Scientist: The target is an Asp23/Gls24 family envelope stress response protein from Nonomuraea jabiensis, possibly just one domain: MAGLSGGLFGTVATYLPGRRLTGVSVNDRAVEIAIVATMERPLTETADEVRRAVTDLAGERRVNVRIDDIVEGP

The starting binder is a nanobody, numbered sequentially along its chain: QVQLVESGGGVVQTGDSLMLSCTVSGHISDDDFLGWFRQTPRKQREFVAAISWDEFITIYGNSVKGRFTVSRDNAKNMVYLRMNSLKPEDTAVYFCAVGNDRNGRLPRAEYVDYWGQGTQVTVSS

Modelled complex:
Amino acid sequence: MAGLSGGLFGTVATYLPGRRLTGVSVNDRAVEIAIVATMERPLTETADEVRRAVTDLAGERRVNVRIDDIVEGP
Amino acid sequence: QVQLVESGGGVVQTGDSLMLSCTVSGHISDDDFLGWFRQTPRKQREFVAAISWDEFITIYGNSVKGRFTVSRDNAKNMVYLRMNSLKPEDTAVYFCAVGNDRNGRLPRAEYVDYWGQGTQVTVSS
């Protein structure tokens, strides 16, 4: 596993390079990852990529994705 | 064809909680969102919350973030809105809605494919 530099948020960020992470919340059953998504991509595709990227970190926890904002691409 | 029926509305006091339910019948595609809008007289419908078909994606309007929770029960084809810490400004007709994910935009009324008939929520001071 990656190191814990920068606490929980920083650790999750190392698994999501190039994503705009806006929050992380963890309990016994779930990890909730809050992000800013881009327009022109289905949110389900974005969420699937996030879930796959953090699967090892989440362990047995479910990964939920919360969309805090949707912006036009770069 | 999709039909949406809301229930659970009523009159409550400031600070109370209330849970709305929506029964969904018909065919829903994998890239649809199920959610809630609300409307007061003479205003456009305001986005409240939405959840993806697979339950892993949630979106909340800024005025309700932290107070409301959207969820669903796929086995029963139900969508729920749990509303906590209700305020008089939450008074509105609440509509269950189905729309699609294709544009990547925040759910907006013009992207809604199907509407329910609405259920009234009134929050007294």
């Amino acid at each position: 596993m990656a190191g814990l530099s920068g606490g929980l948020f920083g650790t999750v960020a190392t698994y999501l390079p190039g994503r705009r992470l806006t929050g992380v919340s963890v309990n016994d059953r779930a990890v909730e990852i809050a992000i800013v998504a881009t327009m022109e991509r289905p949110l389900t595709e974005t969420a699937d990529e996030v879930r796959r990227a953090v699967t090892d970190l989440a362990g047995e926890r479910r990964v939920n994705v919360r969309i805090d904002d949707i912006v036009e691409g770069p | 064809q999709v039909q949406l029926v809301e229930s659970g509305g009523g009159v409550v006091q400031t600070g109370d909680s209330l849970m709305l339910s929506c029964t969904v019948s018909g065919h829903i595609s994998d890239d649809d969102f199920l959610g809630w809008f609300r409307q007061t007289p003479r205003k456009q419908r305001e986005f409240v919350a939405a959840i993806s078909w697979d339950e892993f994606i949630t979106i909340y309007g800024n005025s309700v973030k932290g107070r409301f929770t959207v969820s669903r029960d796929n086995a029963k084809n139900m969508v729920y809105l749990r509303m906590n810490s209700l305020k008089p400004e939450d008074t509105a007709v609440y509509f269950c809605a189905v729309g699609n994910d294709r544009n990547g935009r925040l759910p907006r009324a013009e992207y809604v494919d199907y509407w329910g008939q609405g259920t009234q929520v009134t929050v007294s001071s």

Where do they meet?

Colleague: The binder's CDR2 lies along the target strand from V63 to I67, beside a helix bearing L43, T44, A47 and R51. CDR3 faces the target loops around M39 and I70. Every structure and binding outcome here is a prediction, with nothing measured.

Scientist: What does G104D/R105K do in CDR3? The binder's G104 grazes the target's T38 to R41 and I70, while R105 rests against M39.

Colleague: Computed binding goes down, and the model cannot place the variant reliably. An aspartate near the target's E40 may be unfavorable, but the substitutions can't be separated here. Neither is kept.

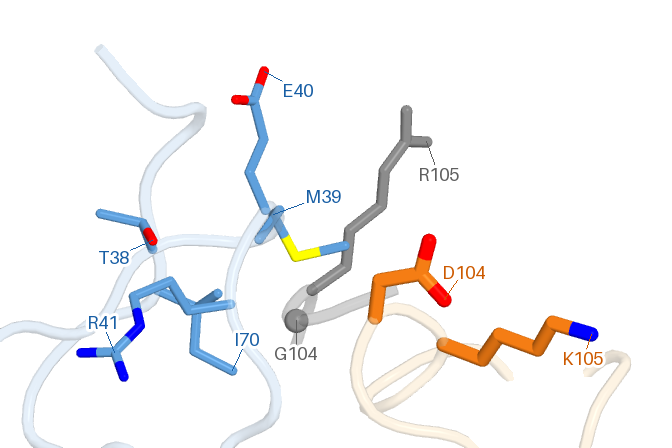
G104D/R105K near target T38, M39, E40, R41 and I70, with old side chains gray, new ones orange and target residues blue. In every panel, a dashed line is a polar contact in that particular model; the text follows the consensus of the predictions, so the two can differ.

Scientist: And I59Y/N103Y? I59 in CDR2 leans on the target's I67, and N103 in CDR3 skims M39 and E40.

Colleague: That variant underperforms in silico, with an uncertain binding position. Either tyrosine might be too bulky. The starting design stays.

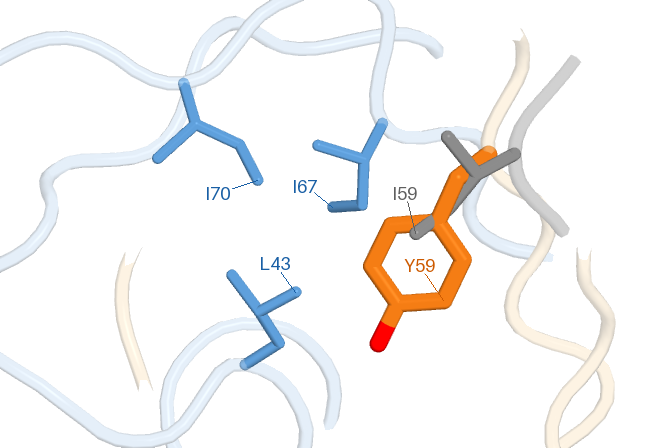
I59Y with target L43, I67 and I70.

Scientist: I57L moves a branch on a CDR2 side chain that touches the target's T44, A47 and I67. Does it matter?

Colleague: Predicted affinity rises, making this the best design so far. Leucine keeps those contacts and adds the target's L43 and V65. Branching farther from the backbone probably helps it fill the hydrophobic space between helix and strand.

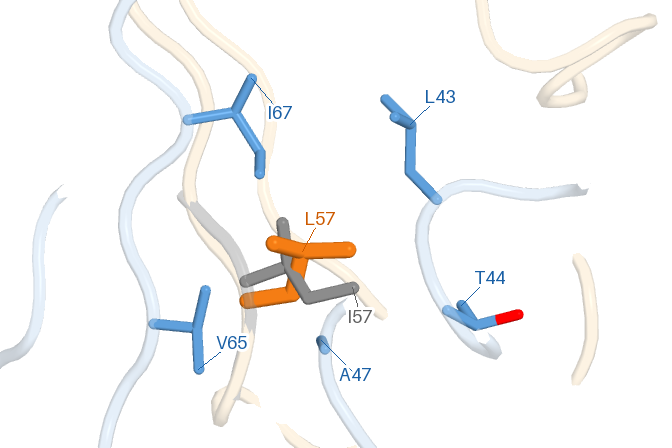
I57L among target L43, T44, A47, V65 and I67.

Scientist: With L57 in place, R105 only brushes the target's L43. What about R105W?

Colleague: Computed binding is about level, so it isn't kept. Tryptophan just grazes M39. The binder's Y60 gains a backbone hydrogen bond to I67 and its K65 meets D68, while its D101 loses L43. The large ring seems to find little to cover.

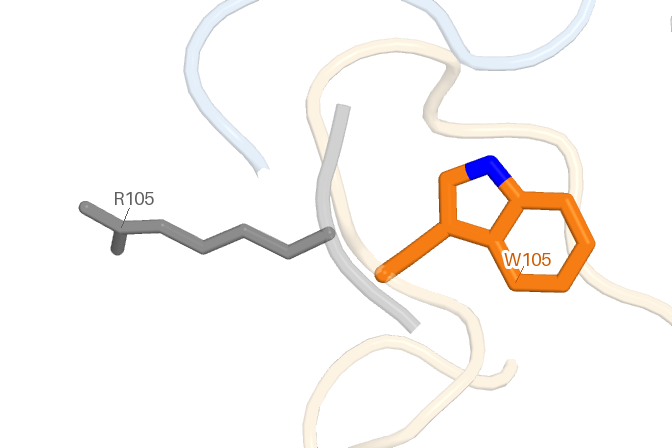
R105W, with the old binder laid onto the new pose and no target residue close enough to draw.

Scientist: F56 in CDR2 lies against the target's R51 and R62, and its backbone hydrogen-bonds to V65. How does F56L fare?

Colleague: Predicted affinity hardly moves, and F56 stays. Leucine retains R51 and the backbone bond but loses R62. Elsewhere, gains including a salt bridge from binder K65 to target D69 come with lost contacts at binder positions 33, 57 and 59. The aromatic ring appears dispensable.

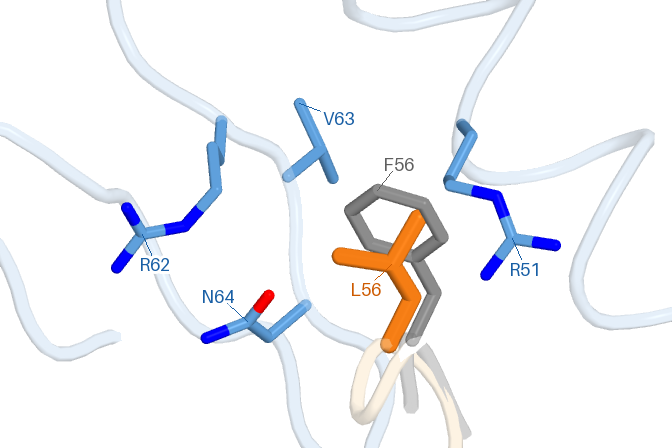
F56L beside target R51, R62, V63 and N64.

Scientist: I59 now touches both L43 and I67 on the target. What happens with I59F?

Colleague: The variant is far less likely to bind, by the model, and has no dependable placement. Together with the earlier tyrosine, this suggests that an aromatic ring fits poorly in this space. I59 remains.

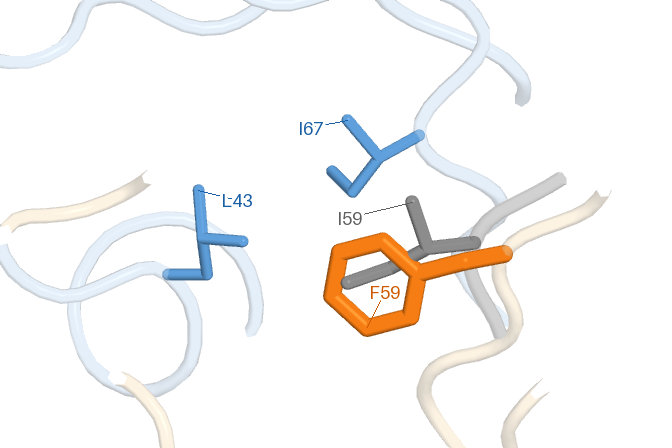
I59F beside target L43 and I67.

Scientist: What about G104D alone, where the glycine lightly meets the target's M39 to P42?

Colleague: It is predicted to diminish binding and is dropped. The pose is uncertain, so contacts can't explain it, though repulsion from the target's E40 or the cost of burying a charge is plausible.

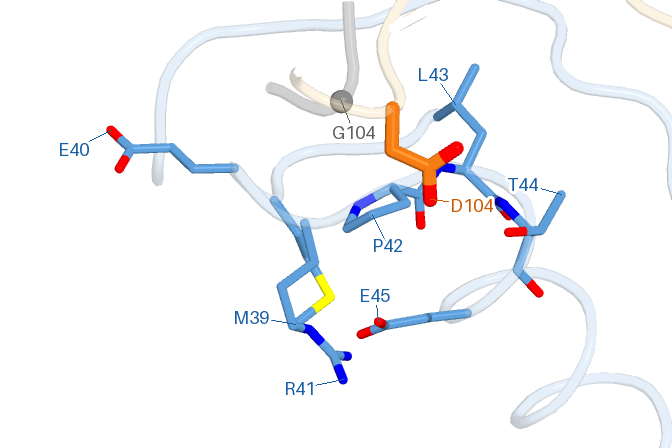
G104D laid onto the earlier design's pose, with target M39 through E45.

Scientist: Over in CDR1, F33 sits against the target's T44. What does F33Q give?

Colleague: It outperforms in silico and joins L57 in the best design so far. Glutamine hardly reaches T44, but the binder's Y60 gains a backbone bond to I67, K65 meets D68, and P107 meets M39. Any benefit is probably indirect, through how the binder settles.

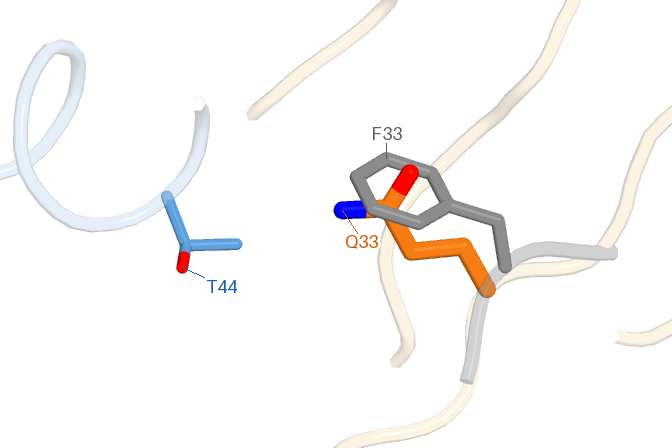
F33Q next to target T44.

Scientist: L106 in CDR3 has no consistent target contact in this design. How does L106R do?

Colleague: Predicted affinity falls sharply, so it is discarded. Arginine reaches the target's M39 and I70 and forms a salt bridge with E72, but the binder's P107 loses both M39 and I70. A charged side chain may be a poor replacement for proline on that hydrophobic patch.

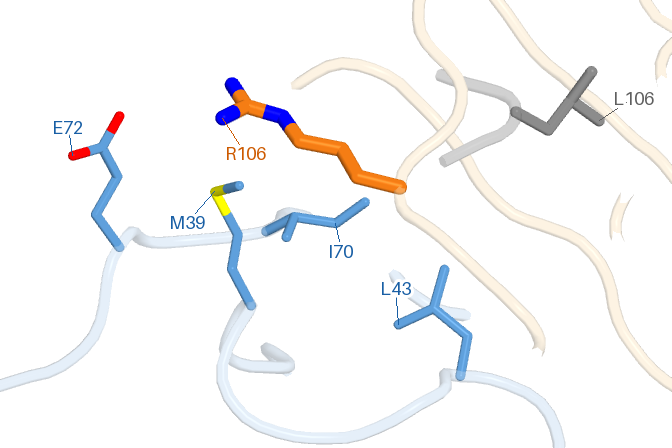
L106R with target M39, L43, I70 and E72, the old binder laid onto the new pose.

Scientist: And L106R/P107I, which also replaces the proline lying on M39 and I70?

Colleague: Computed binding again drops far below the best design so far, this time without a trustworthy pose. Isoleucine evidently doesn't rescue the arginine, and neither is kept.

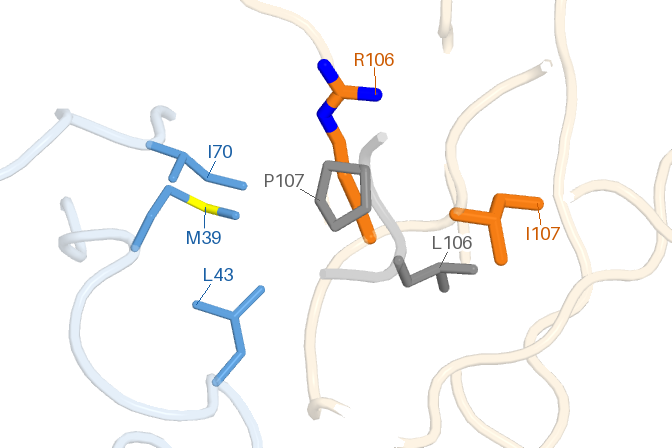
L106R/P107I near target M39, L43 and I70.

Scientist: R102N/L106R pairs that arginine with a change at R102, which skirts the target's P42. What follows?

Colleague: The pair underperforms badly in silico and is set aside. N102 makes no lasting contact, and R106 again takes M39 and I70 as P107 loses them. The binder's G104 gains a backbone bond to L43, while L57 loses touch with L43. The arginine is the likely cause, given its result alone.

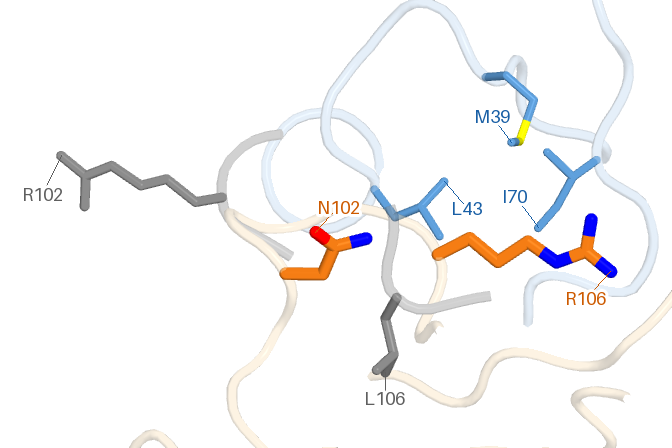
R102N/L106R with target M39, L43 and I70.

Scientist: How about T58V/D101W/G104Q/P107M? T58 makes backbone bonds to the target's V65 and I67, and D101 touches T44 and hydrogen-bonds to its backbone. G104 grazes the stretch around P42, and P107 covers M39 and I70.

Colleague: This set is predicted to diminish binding greatly, and none of it is retained. V58 preserves the backbone bonds and Q104 makes one to L43. However, W101 loses the T44 bond, and M107 moves over to L43. Those losses may matter, but no single substitution can be blamed.

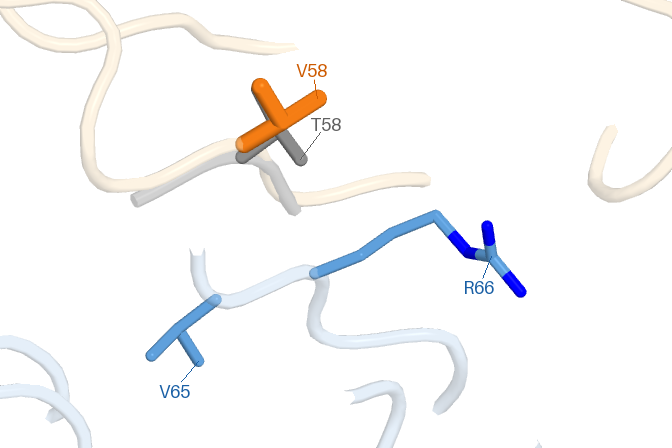
T58V beside target V65 and R66.

Scientist: What does P107I do by itself at that M39 and I70 contact?

Colleague: Computed binding goes down, so proline stays. Isoleucine holds M39 but lets go of I70. Proline's rigid ring may help shape the loop for this patch.

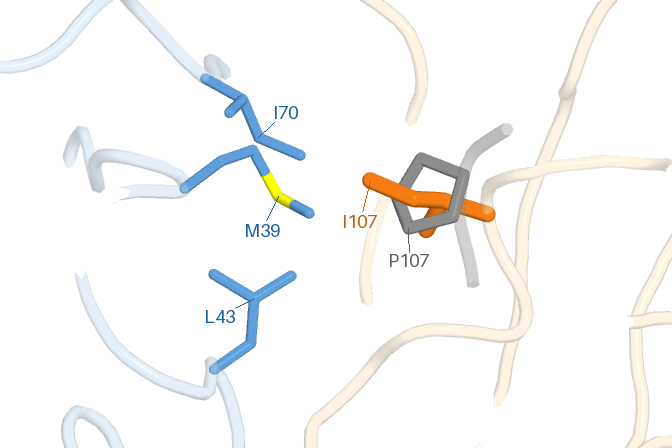
P107I near target M39, L43 and I70.

Scientist: G104 has only glancing contact with the target's M39, R41, P42 and L43. And if it becomes G104L?

Colleague: The variant is less likely to bind, by the model, and isn't adopted. Leucine settles against P42 and L43, but the binder's P107 loses M39. In this version of the loop, the added bulk may displace a useful contact.

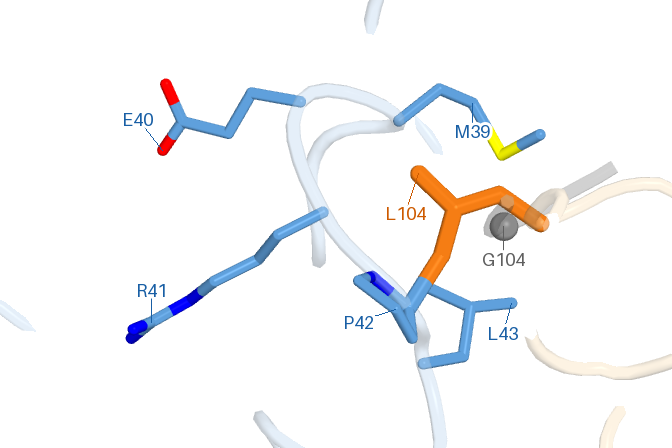
G104L along target M39, E40, R41, P42 and L43.

Scientist: D101F replaces the aspartate bonded to the backbone of the target's T44. What is the result?

Colleague: Predicted affinity falls steeply, with no reliable pose, and D101 remains. Phenylalanine can't make that hydrogen bond, and like the earlier tryptophan it may be too large for the start of the helix.

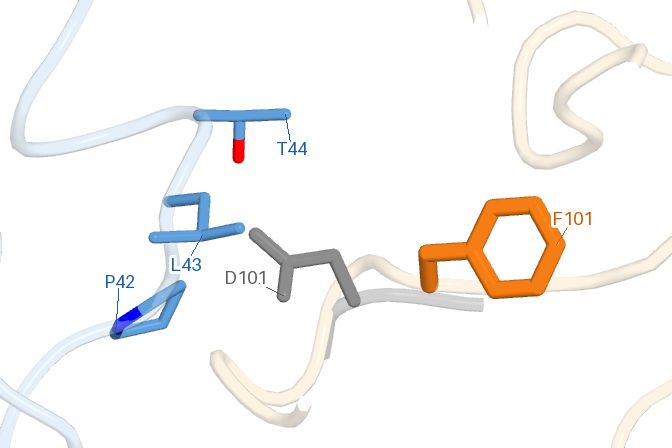
D101F by target P42, L43 and T44.

Scientist: L57 touches the target's L43, T44, A47, V65 and I67. What about L57V?

Colleague: Computed binding goes down a long way, and the model can't settle on a placement. Valine is probably too short to span helix and strand. Leucine stays, ahead of both isoleucine and valine in the predictions.

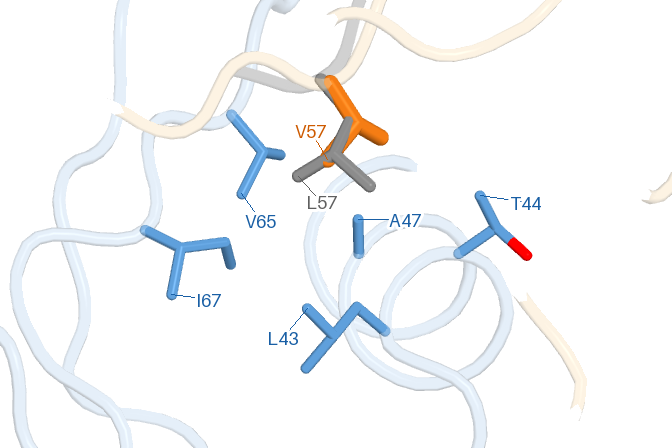
L57V among target L43, T44, A47, V65 and I67.

Scientist: What about Q33F/F56T/G99M/G104L? Q33 skims the target's T44, and F56 touches R51 and R62 with a backbone bond to V65. G99 in CDR3 has no regular contact, and G104 grazes M39 and R41 to L43.

Colleague: This combination is predicted to boost binding greatly and becomes the best design so far. F33 regains T44. T56 hydrogen-bonds to R51 and keeps the V65 bond. L104 lies against L43 and bonds to its backbone, while M99 has no consistent target contact. The binder's R105 now touches R41 and P42 and bonds to the backbone of E40, although L57 loses L43 and P107 loses M39.

CDR3 may have reseated, but no one substitution earns the credit. Q33 and G104 were each favored in single comparisons, so context appears to matter.

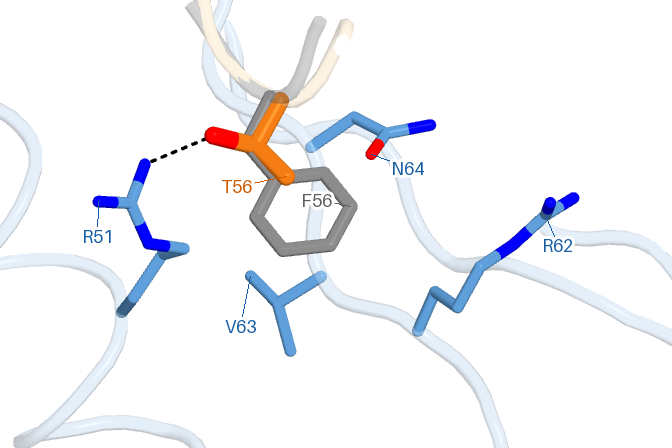
F56T beside target R51, R62, V63 and N64.

Scientist: In that design D101 touches the target's T44 without the hydrogen bond, and L106 lies on M39 and I70. What does D101G/L106Y do?

Colleague: Predicted affinity rises, and both substitutions are kept. G101 scarcely meets T44, while Y106 covers M39 and I70. Tyrosine may offer that patch a broader uncharged surface, and aspartate may be expendable once its bond is gone. Their contributions aren't separated.

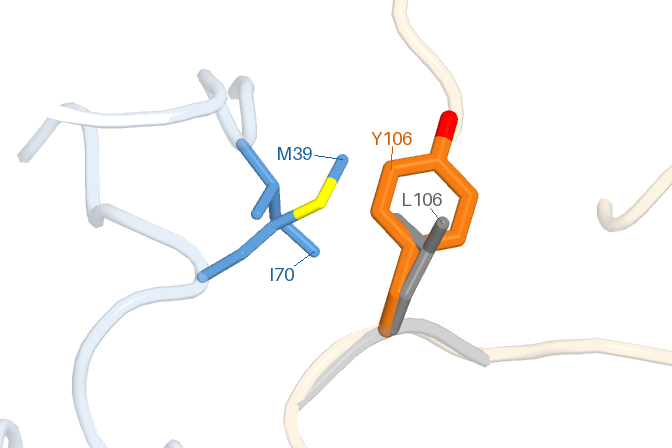
L106Y with target M39 and I70.

Scientist: Which design is best overall?

Colleague: That one, carrying F56T/I57L/G99M/D101G/G104L/L106Y, with F33 restored. It far outperforms the start in silico, and its interface is confidently predicted.

Its sequence is: QVQLVESGGGVVQTGDSLMLSCTVSGHISDDDFLGWFRQTPRKQREFVAAISWDETLTIYGNSVKGRFTVSRDNAKNMVYLRMNSLKPEDTAVYFCAVMNGRNLRYPRAEYVDYWGQGTQVTVSS

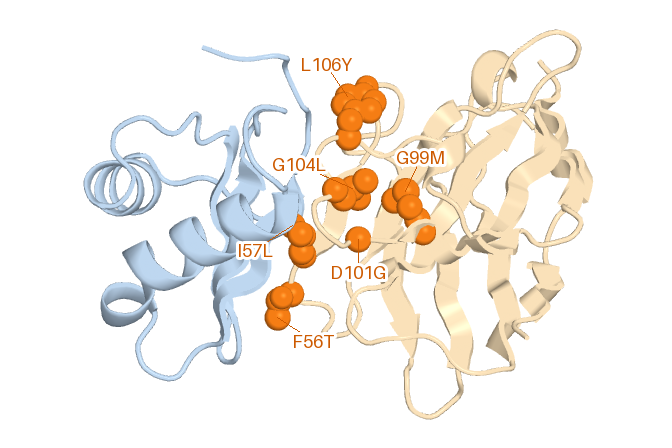
The final complex, with the target pale blue, the binder pale orange and side chains that differ from the start as orange spheres.

Scientist: So what does this target want from a binder?

Colleague: The predictions favor backbone pairing along its strand, with binder positions 56, 58 and 60 bonding to target V65 and I67. Beside these, they favor leucine at 57 between helix and strand, and isoleucine at 59 against L43 and I67. Position 56 needs no ring, and threonine there can bond to R51. In the framework, N62 and K65 meet the target's D69 and D68.

In CDR3, the favored combination has L104 against target L43, R105 bonding to the backbone of M39 and E40, Y106 over M39 and I70, and P107 on I70. Most of those roles depend on the surrounding loop.

The predictions disfavor valine at 57, aromatic rings at 59 or 101, aspartate at 104, arginine at 106 and isoleucine at 107. An added contact, even a salt bridge, can come with lower predicted affinity when a neighbor loses its place on the target.